Target, a YdhG-like domain-containing protein from Cytophagales: MTVRTFIADQPSPQREIMTILRSWILDLGQHIQEKISAKIPYFYFYGPLCYLHAQRDGVDLGFTKGYELTDEEKLLESRGRKHVKTITFFSVTQLEEQEESLRHILNEAAILNEYRFRQQQKKKAK

Starting nanobody, numbered sequentially along its chain: DVQLQASGGGSVQAGGSLRLSCVASQNILDDYILGWYRQVPGSQRERVALIYRERTAYAGSVEGRFTISRDNAKNSIYLQMNNLKPEDSAVYYCRAWNDVEYWGQGTQVTVSS

Predicted starting complex, target first:
Amino acid sequence: MTVRTFIADQPSPQREIMTILRSWILDLGQHIQEKISAKIPYFYFYGPLCYLHAQRDGVDLGFTKGYELTDEEKLLESRGRKHVKTITFFSVTQLEEQEESLRHILNEAAILNEYRFRQQQKKKAK
Amino acid sequence: DVQLQASGGGSVQAGGSLRLSCVASQNILDDYILGWYRQVPGSQRERVALIYRERTAYAGSVEGRFTISRDNAKNSIYLQMNNLKPEDSAVYYCRAWNDVEYWGQGTQVTVSS
Repeated sequence: MTVRTFIADQPSPQREIMTILRSWILDLGQHIQEKISAKIPYFYFYGPLCYLHAQRDGVDLGFTKGYELTDEEKLLESRGRKHVKTITFFSVTQLEEQEESLRHILNEAAILNEYRFRQQQKKKAK
Repeated sequence: DVQLQASGGGSVQAGGSLRLSCVASQNILDDYILGWYRQVPGSQRERVALIYRERTAYAGSVEGRFTISRDNAKNSIYLQMNNLKPEDSAVYYCRAWNDVEYWGQGTQVTVSS
């Protein structure tokens, strides 16, 4: 099963929300990889980046290393977890109101993933 | 030890532009996450923009108005600030971050209505 076909099988509004989020995540660049892992869409950029998880009335966007993100607007919640931070969207309107902030959070997450990967590669090359 | 020198602050009318510069004492731009932060008295420093290699991230309040860039040959990063607003008035700091954090001295930006 591909991420695209998984999303196509979701009910509204989850399908439309996931479609938009996938588009914004893939906009980060050509090297973003996607697959179904643990029965949900995962996205990778120099390691795990984020995931989409359908809820009864909405969609979670989760950042696997959310604890590292600045999130100055405090959009993300730990929900009792040490590393993962999540925001839930219940409508396309709510989602689109957060577009600029989410794109900058996504870009920060991508920066941190590439930074950690390249620092690790420098240590191995020595 | 990395030293950072920030410059380019000043006074400008609302709607105007300024360009900040930050020069690093060493060739660090490929290895460090670099950025601009700002602070008004009584508040914590807030992130304005980050750059790592070709990727950038911005605070929502400056999106579409500010551009961070870098020049490896000059060991420098820049912040081009357009359509400035009075709420952009602050002391601006550049930062270089790896395992250790280095800050430049502040440069004052004052935007009058």

All structures and outcomes here come from computational prediction, and none has been measured in an assay.

## Variant 1: Arg55→His

The binder's CDR2 Arg55 hydrogen-bonds to the target's Leu28 backbone and Asn107, and packs against Phe45, Asn107, Ala110 and Ile111. Predicted affinity after Arg55→His is greatly reduced. Histidine retains only the Phe45 and Ile111 contacts, probably because it is too short to reach arginine's hydrogen-bond partners.

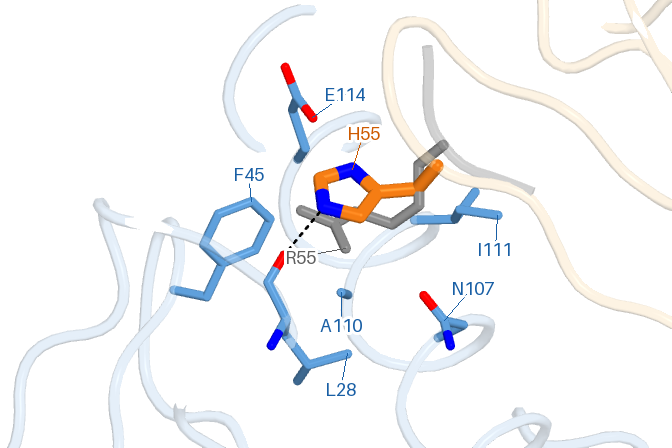
Arg55→His near target Leu28, Phe45, Asn107 and Ile111, with the old side chain gray, the new one orange and target residues blue. Each close-up shows one of several predicted models, with close polar atoms joined by dashes; the text follows the consensus of the predictions, so the two can differ.

## Variant 2: Ile33→Asp

Ile33, in the binder's CDR1, rests against target Ile111 and Tyr115. With aspartate here, predicted binding deteriorates sharply. No reliable pose emerges, plausibly because burying a carboxylate against this hydrophobic helix surface is costly.

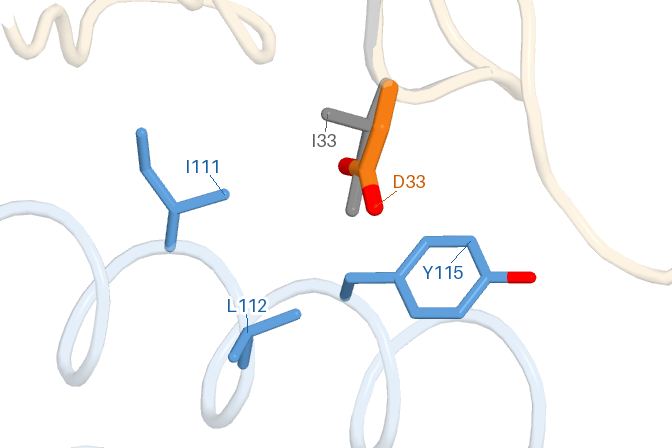
Ile33→Asp, overlaid on the earlier design's pose, with target Ile111, Leu112 and Tyr115.

## Variant 3: Arg55→His/Thr56→Val/Asn98→Ala

Beside the binder's Arg55, Thr56 grazes target Asn107 and Ile111, while Asn98 in CDR3 hydrogen-bonds to target Tyr115. With all three replaced, the binder is predicted to fall far short of the running best. Its placement is uncertain. Arg55→His is damaging alone and could account for much of the loss.

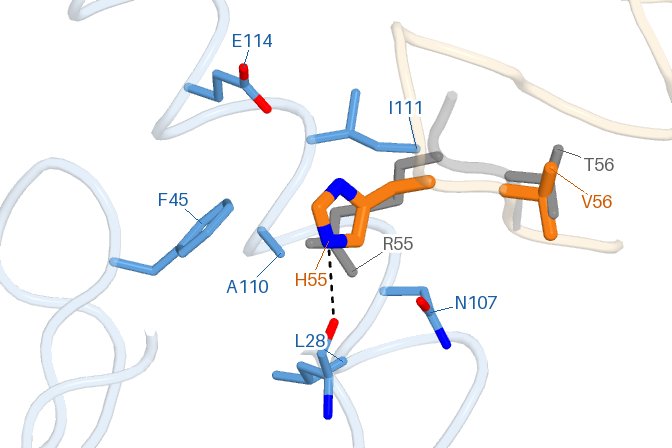
Arg55→His/Thr56→Val with target Leu28, Phe45, Asn107 and Ile111.

## Variant 4: Ile33→Trp/Tyr58→Trp

The binder's Ile33 contacts target Ile111 and Tyr115, and its CDR2 Tyr58 lies against target His104, forming a backbone hydrogen bond to it. For modelled binding, the pair is very harmful. The complex has no dependable pose. Either indole may be too bulky for its site, but their effects cannot be separated.

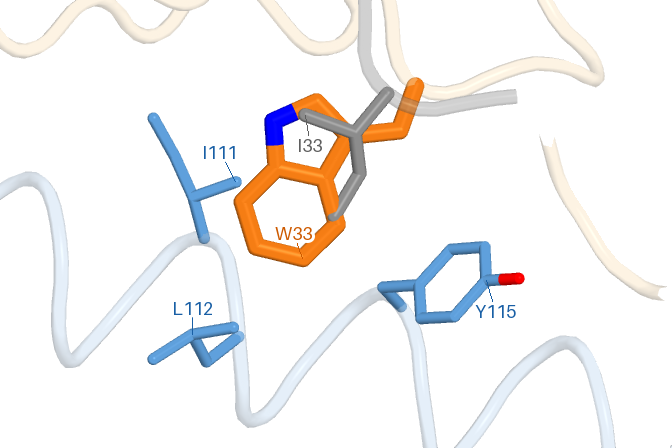
Ile33→Trp with target Ile111, Leu112 and Tyr115.

## Variant 5: Ala57→Ser

Ala57, in the binder's CDR2, sits against target Asn107 and Glu108. Of the running best and this variant, the better predicted binder is the variant. Serine preserves that packing and adds a hydrogen bond to the target's His104 backbone. This small polar addition likely explains the gain, which comes despite the loss of a salt bridge between binder Arg47 and Glu108. Ser57 is carried forward.

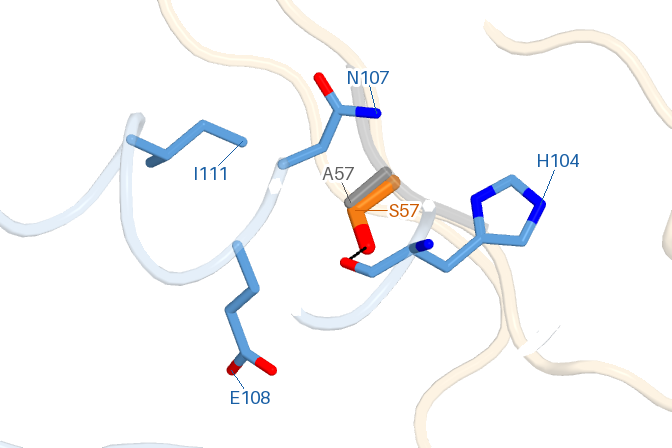
Ala57→Ser with target His104, Asn107, Glu108 and Ile111.

## Variant 6: Ala59→Asn/Trp97→Tyr

The binder's CDR2 Ala59 brushes target Glu72, and its CDR3 Trp97 packs against target Tyr115. Upon substitution, the complex is predicted to form more readily. The new residues make much the same contacts, but binder Arg47 regains its salt bridge to Glu108 and binder Asn98 gains a hydrogen bond to target Gln119. The benefit may therefore be indirect, and neither substitution can be credited alone. Both are carried forward.

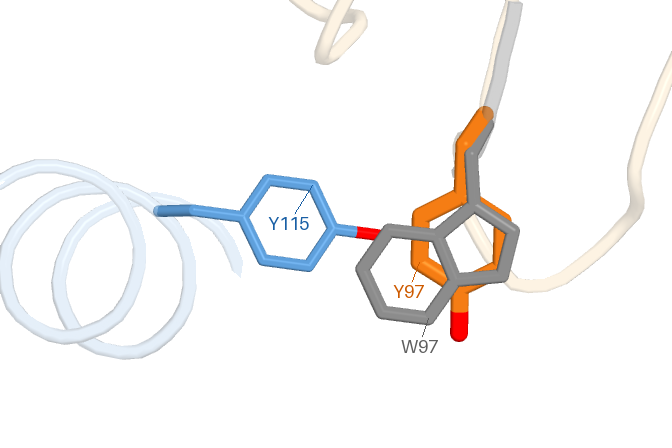
Trp97→Tyr beside target Tyr115.

## Variant 7: Arg55→Val

The binder's Arg55 still spans the target's Leu28 backbone, Phe45, Asn107, Ala110 and Ile111. Computed affinity after Arg55→Val is much reduced. Valine touches only Ile111, and a new backbone hydrogen bond from binder Thr56 to Asn107 does not compensate. A short hydrocarbon apparently supplies neither the reach nor the polar tip this site favors.

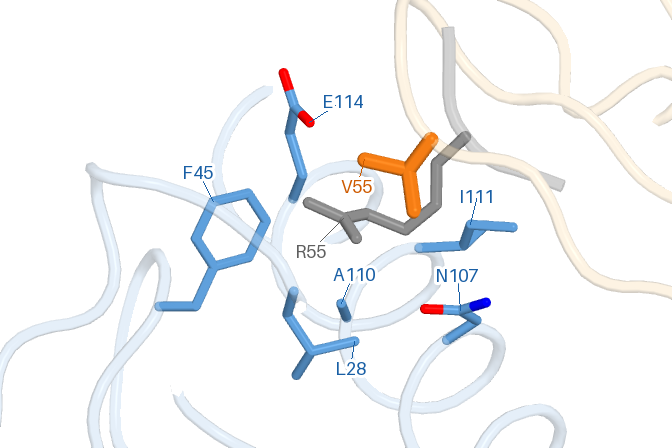
Arg55→Val with target Leu28, Phe45, Asn107 and Ile111.

## Variant 8: Arg55→Tyr/Thr56→Lys

This variant replaces the binder's Arg55, hydrogen-bonded to target Leu28 and Asn107, and Thr56, in light contact with Asn107 and Ile111. Predicted binding deteriorates severely. No trustworthy pose is found. Losing arginine is the likely cause, and a neighboring positive charge seems no substitute, although lysine's own effect is unknown.

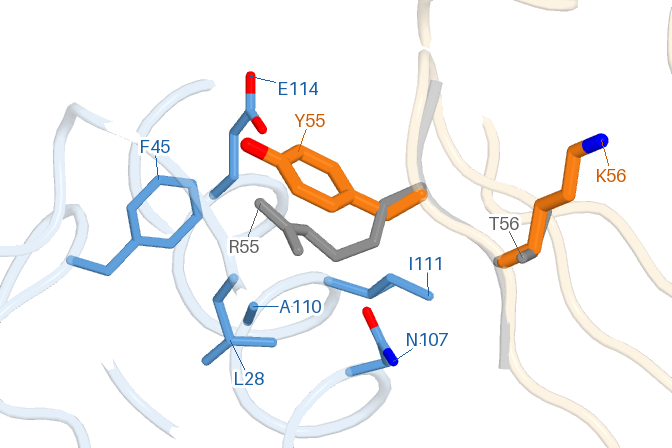
Arg55→Tyr/Thr56→Lys with target Leu28, Phe45, Asn107 and Ile111.

## Variant 9: Arg53→Tyr/Arg55→Gln/Tyr97→Leu

The binder's CDR2 Arg53 lies against the like-charged target Arg118, Arg55 reaches the target's Leu28 backbone, and Tyr97 contacts target Tyr115. The variant is expected to underperform the running best by a wide margin.

Tyr53 packs against target Glu114 and Arg118, Leu97 only skims Tyr115, and Gln55 keeps just Phe45 and Ile111. Binder Arg47, Tyr52 and Tyr58 also lose contacts. Glutamine's failure to reproduce arginine's hydrogen bonds probably contributes heavily.

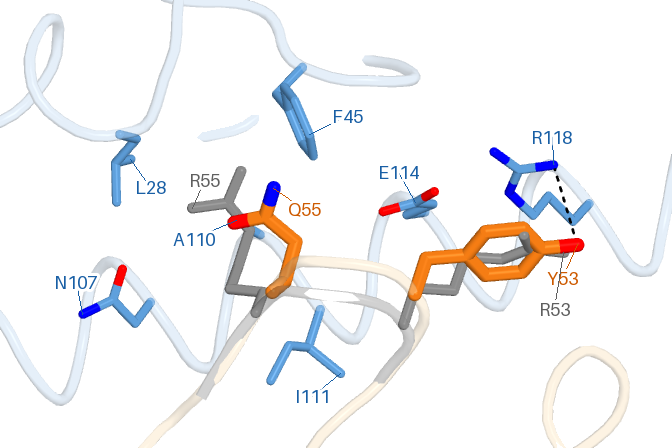
Arg53→Tyr/Arg55→Gln with target Leu28, Phe45, Asn107, Glu114 and Arg118.

## Variant 10: Leu50→Pro/Tyr52→Lys

In the binder's CDR2, Leu50 contacts target Glu108, and Tyr52 covers target Ile111, Glu114 and Tyr115. Replacing both is highly detrimental to predicted binding. The binder cannot be placed with confidence. Proline could distort the strand and lysine gives up a broad aromatic surface, so either may be responsible.

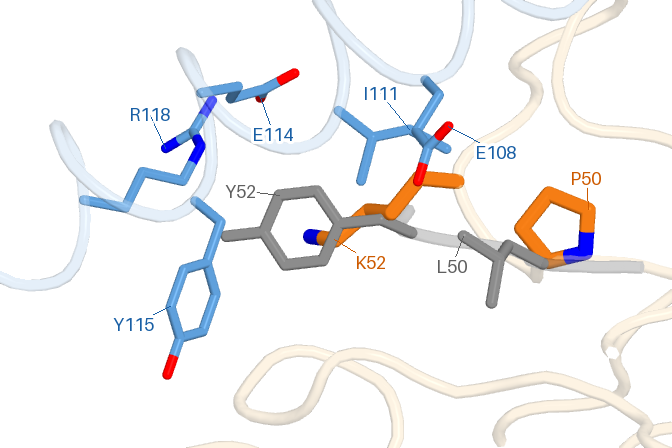
Leu50→Pro/Tyr52→Lys, overlaid on the earlier design's pose, with target Glu108, Ile111, Glu114 and Tyr115.

## Variant 11: Leu50→Ile/Tyr97→Leu/Val100→Gly

The binder's Leu50 touches target Glu108 and Tyr97 touches target Tyr115, whereas Val100 in CDR3 makes no persistent contact. Between this variant and the running best, the prediction favors the variant.

Ile50 now packs against target Ile111, Leu97 makes only glancing contact with Tyr115, and Gly100 has no steady partner. Binder Asn98 loses its hydrogen bond to Tyr115. Pairing Ile50 with a hydrophobic neighbor may help, but its contribution is not isolated. All three substitutions are carried forward.

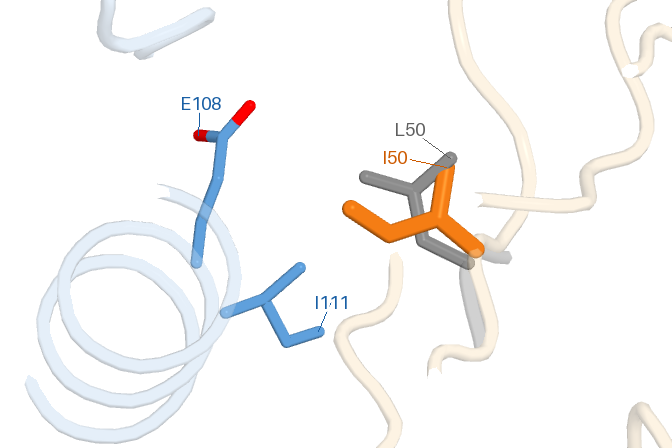
Leu50→Ile with target Glu108 and Ile111.

## Variant 12: Asp31→Tyr/Asn98→Ser

The binder's CDR1 Asp31 forms a salt bridge with target Lys122, and Asn98 hydrogen-bonds to target Gln119. After these substitutions, the modelled complex forms less readily. Tyr31 and Ser98 make backbone hydrogen bonds to Gln119 and Tyr115, respectively, while binder Asp99 loses its own to Tyr115. These rearranged bonds apparently do not make up for the original charge pair and polar contacts.

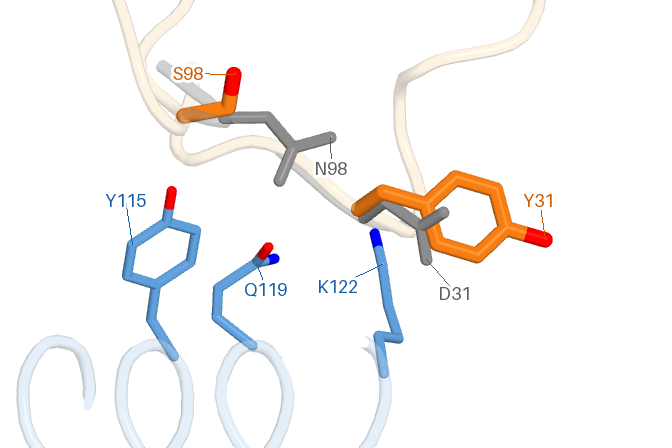
Asp31→Tyr/Asn98→Ser with target Tyr115, Gln119 and Lys122.

## Variant 13: Tyr58→Ser/Asn98→Thr/Asp99→Thr

The binder's Tyr58 packs against target His104, Asn98 bonds to target Gln119, and the backbone of CDR3 Asp99 bonds to target Tyr115. Predicted affinity after the three substitutions is reduced.

Ser58 keeps the backbone hydrogen bond to His104 but loses the packing. Thr98 packs against and hydrogen-bonds to Tyr115, Thr99 disengages, and binder Glu54 approaches the like-charged target Glu114. The missing ring, shifted CDR3 contacts and repulsion could each contribute.

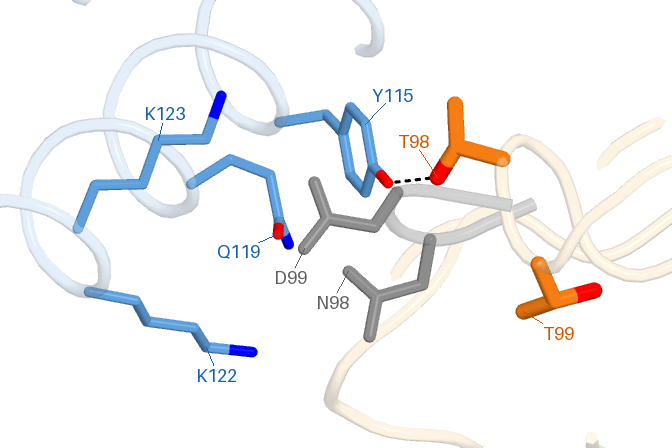
Asn98→Thr/Asp99→Thr with target Tyr115, Gln119, Lys122 and Lys123.

## Variant 14: Arg53→Tyr/Asn59→Ala/Leu97→Ile

In the running best, binder Arg53 forms a salt bridge with target Glu114 while lying against Arg118. Binder Asn59 packs against target Glu72, and Leu97 skims target Tyr115. With all three changed, computed binding deteriorates.

Tyr53 retains the Arg118 contact but forfeits the salt bridge, Ala59 only brushes Glu72, and Ile97 behaves much like leucine. The lost charge pair may outweigh the relief of repulsion, although the substitutions are not separated.

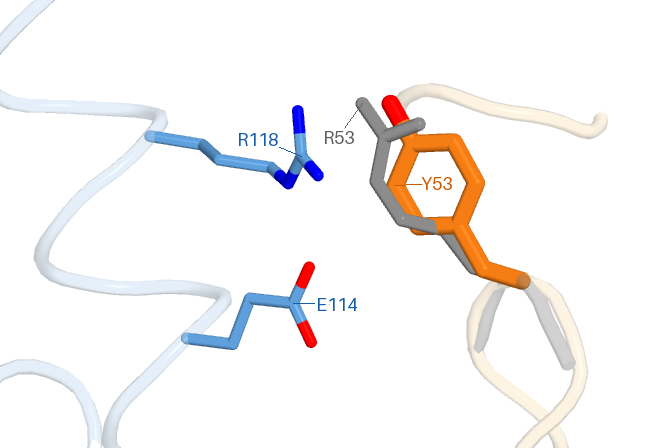
Arg53→Tyr with target Glu114 and Arg118.

## Variant 15: Arg55→Phe

The binder's Arg55 hydrogen-bonds to the target's Leu28 backbone and packs against Phe45, Asn107, Ala110 and Ile111. With phenylalanine in place, the binder is predicted to trail the running best by far. The ring contacts Leu28, Phe45, Ala110 and Ile111, but loses Asn107 and cannot form the hydrogen bond. Even extensive hydrophobic packing thus seems insufficient without arginine's polar tip.

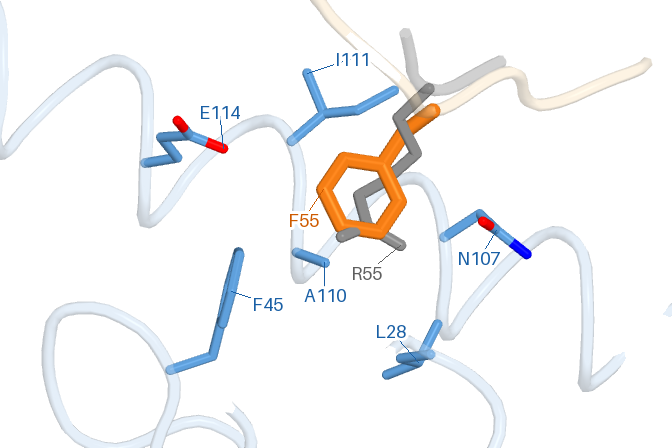
Arg55→Phe with target Leu28, Phe45, Ala110 and Ile111.

## Variant 16: Arg53→Pro/Arg55→Ala/Tyr58→Asp

These binder CDR2 residues engage target Glu114 and Arg118 (Arg53), the site around Leu28 and Phe45 (Arg55), and His104 (Tyr58). For predicted binding, replacing them is very harmful. No credible pose remains. Removing Arg55 may suffice to explain this, and proline could further distort the loop.

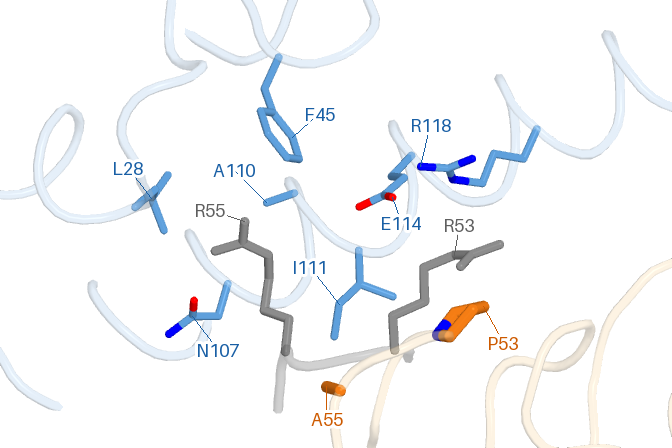
Arg53→Pro/Arg55→Ala, overlaid on the earlier design's pose, with target Leu28, Phe45, Glu114 and Arg118.

## Final design and target preferences

The best design overall is variant 11, which differs from the start by Leu50→Ile/Ala57→Ser/Ala59→Asn/Trp97→Leu/Val100→Gly. It has a confidently modelled interface and is predicted to bind far better than the starting nanobody.

Final sequence: DVQLQASGGGSVQAGGSLRLSCVASQNILDDYILGWYRQVPGSQRERVAIIYRERTSYNGSVEGRFTISRDNAKNSIYLQMNNLKPEDSAVYYCRALNDGEYWGQGTQVTVSS

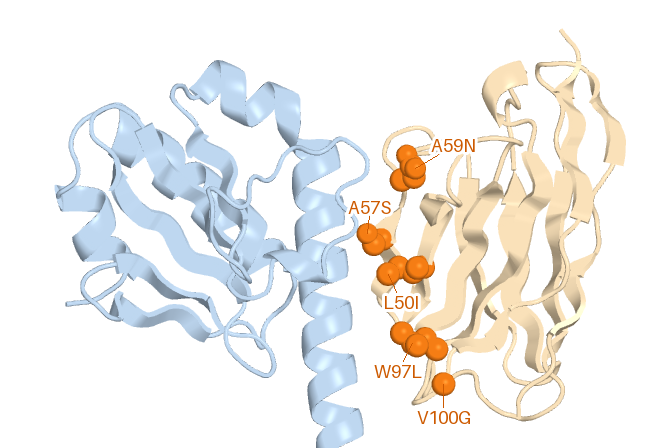
The whole final complex, with the target pale blue, the binder pale orange and side chains that differ from the start shown as orange spheres.

The predictions favor a binder that lies along the target's helical surface from Glu100 to Lys122, chiefly through CDR2. The clearest preference is for arginine at binder position 55, long enough to pack against target Phe45, Ala110 and Ile111 while hydrogen-bonding to the Leu28 backbone. Every variant lacking it fares far worse. Around target Ile111 and Tyr115, the favored binder residues are the hydrophobic Ile33 and Ile50 and the aromatic Tyr52. Near target His104, a small hydroxyl at binder position 57 helps on its own, and Tyr58 supplies ring packing.

Polar contacts surround this core: binder Asp31 with target Lys122, Arg47 with Glu72 and Glu108, Arg53 with Glu114, Glu63 with His104, Asn98 with Gln119, and the Asp99 backbone with Tyr115. Their individual importance is less certain, since these residues are either unchanged or altered only in combination. Binder position 97 appears not to need an aromatic ring.

The predictions argue most directly against replacing binder Arg55 or putting a negative charge at position 33. Combinations that introduce proline into CDR2, add tryptophans at positions 33 and 58, or remove the peripheral salt bridges are also disfavored.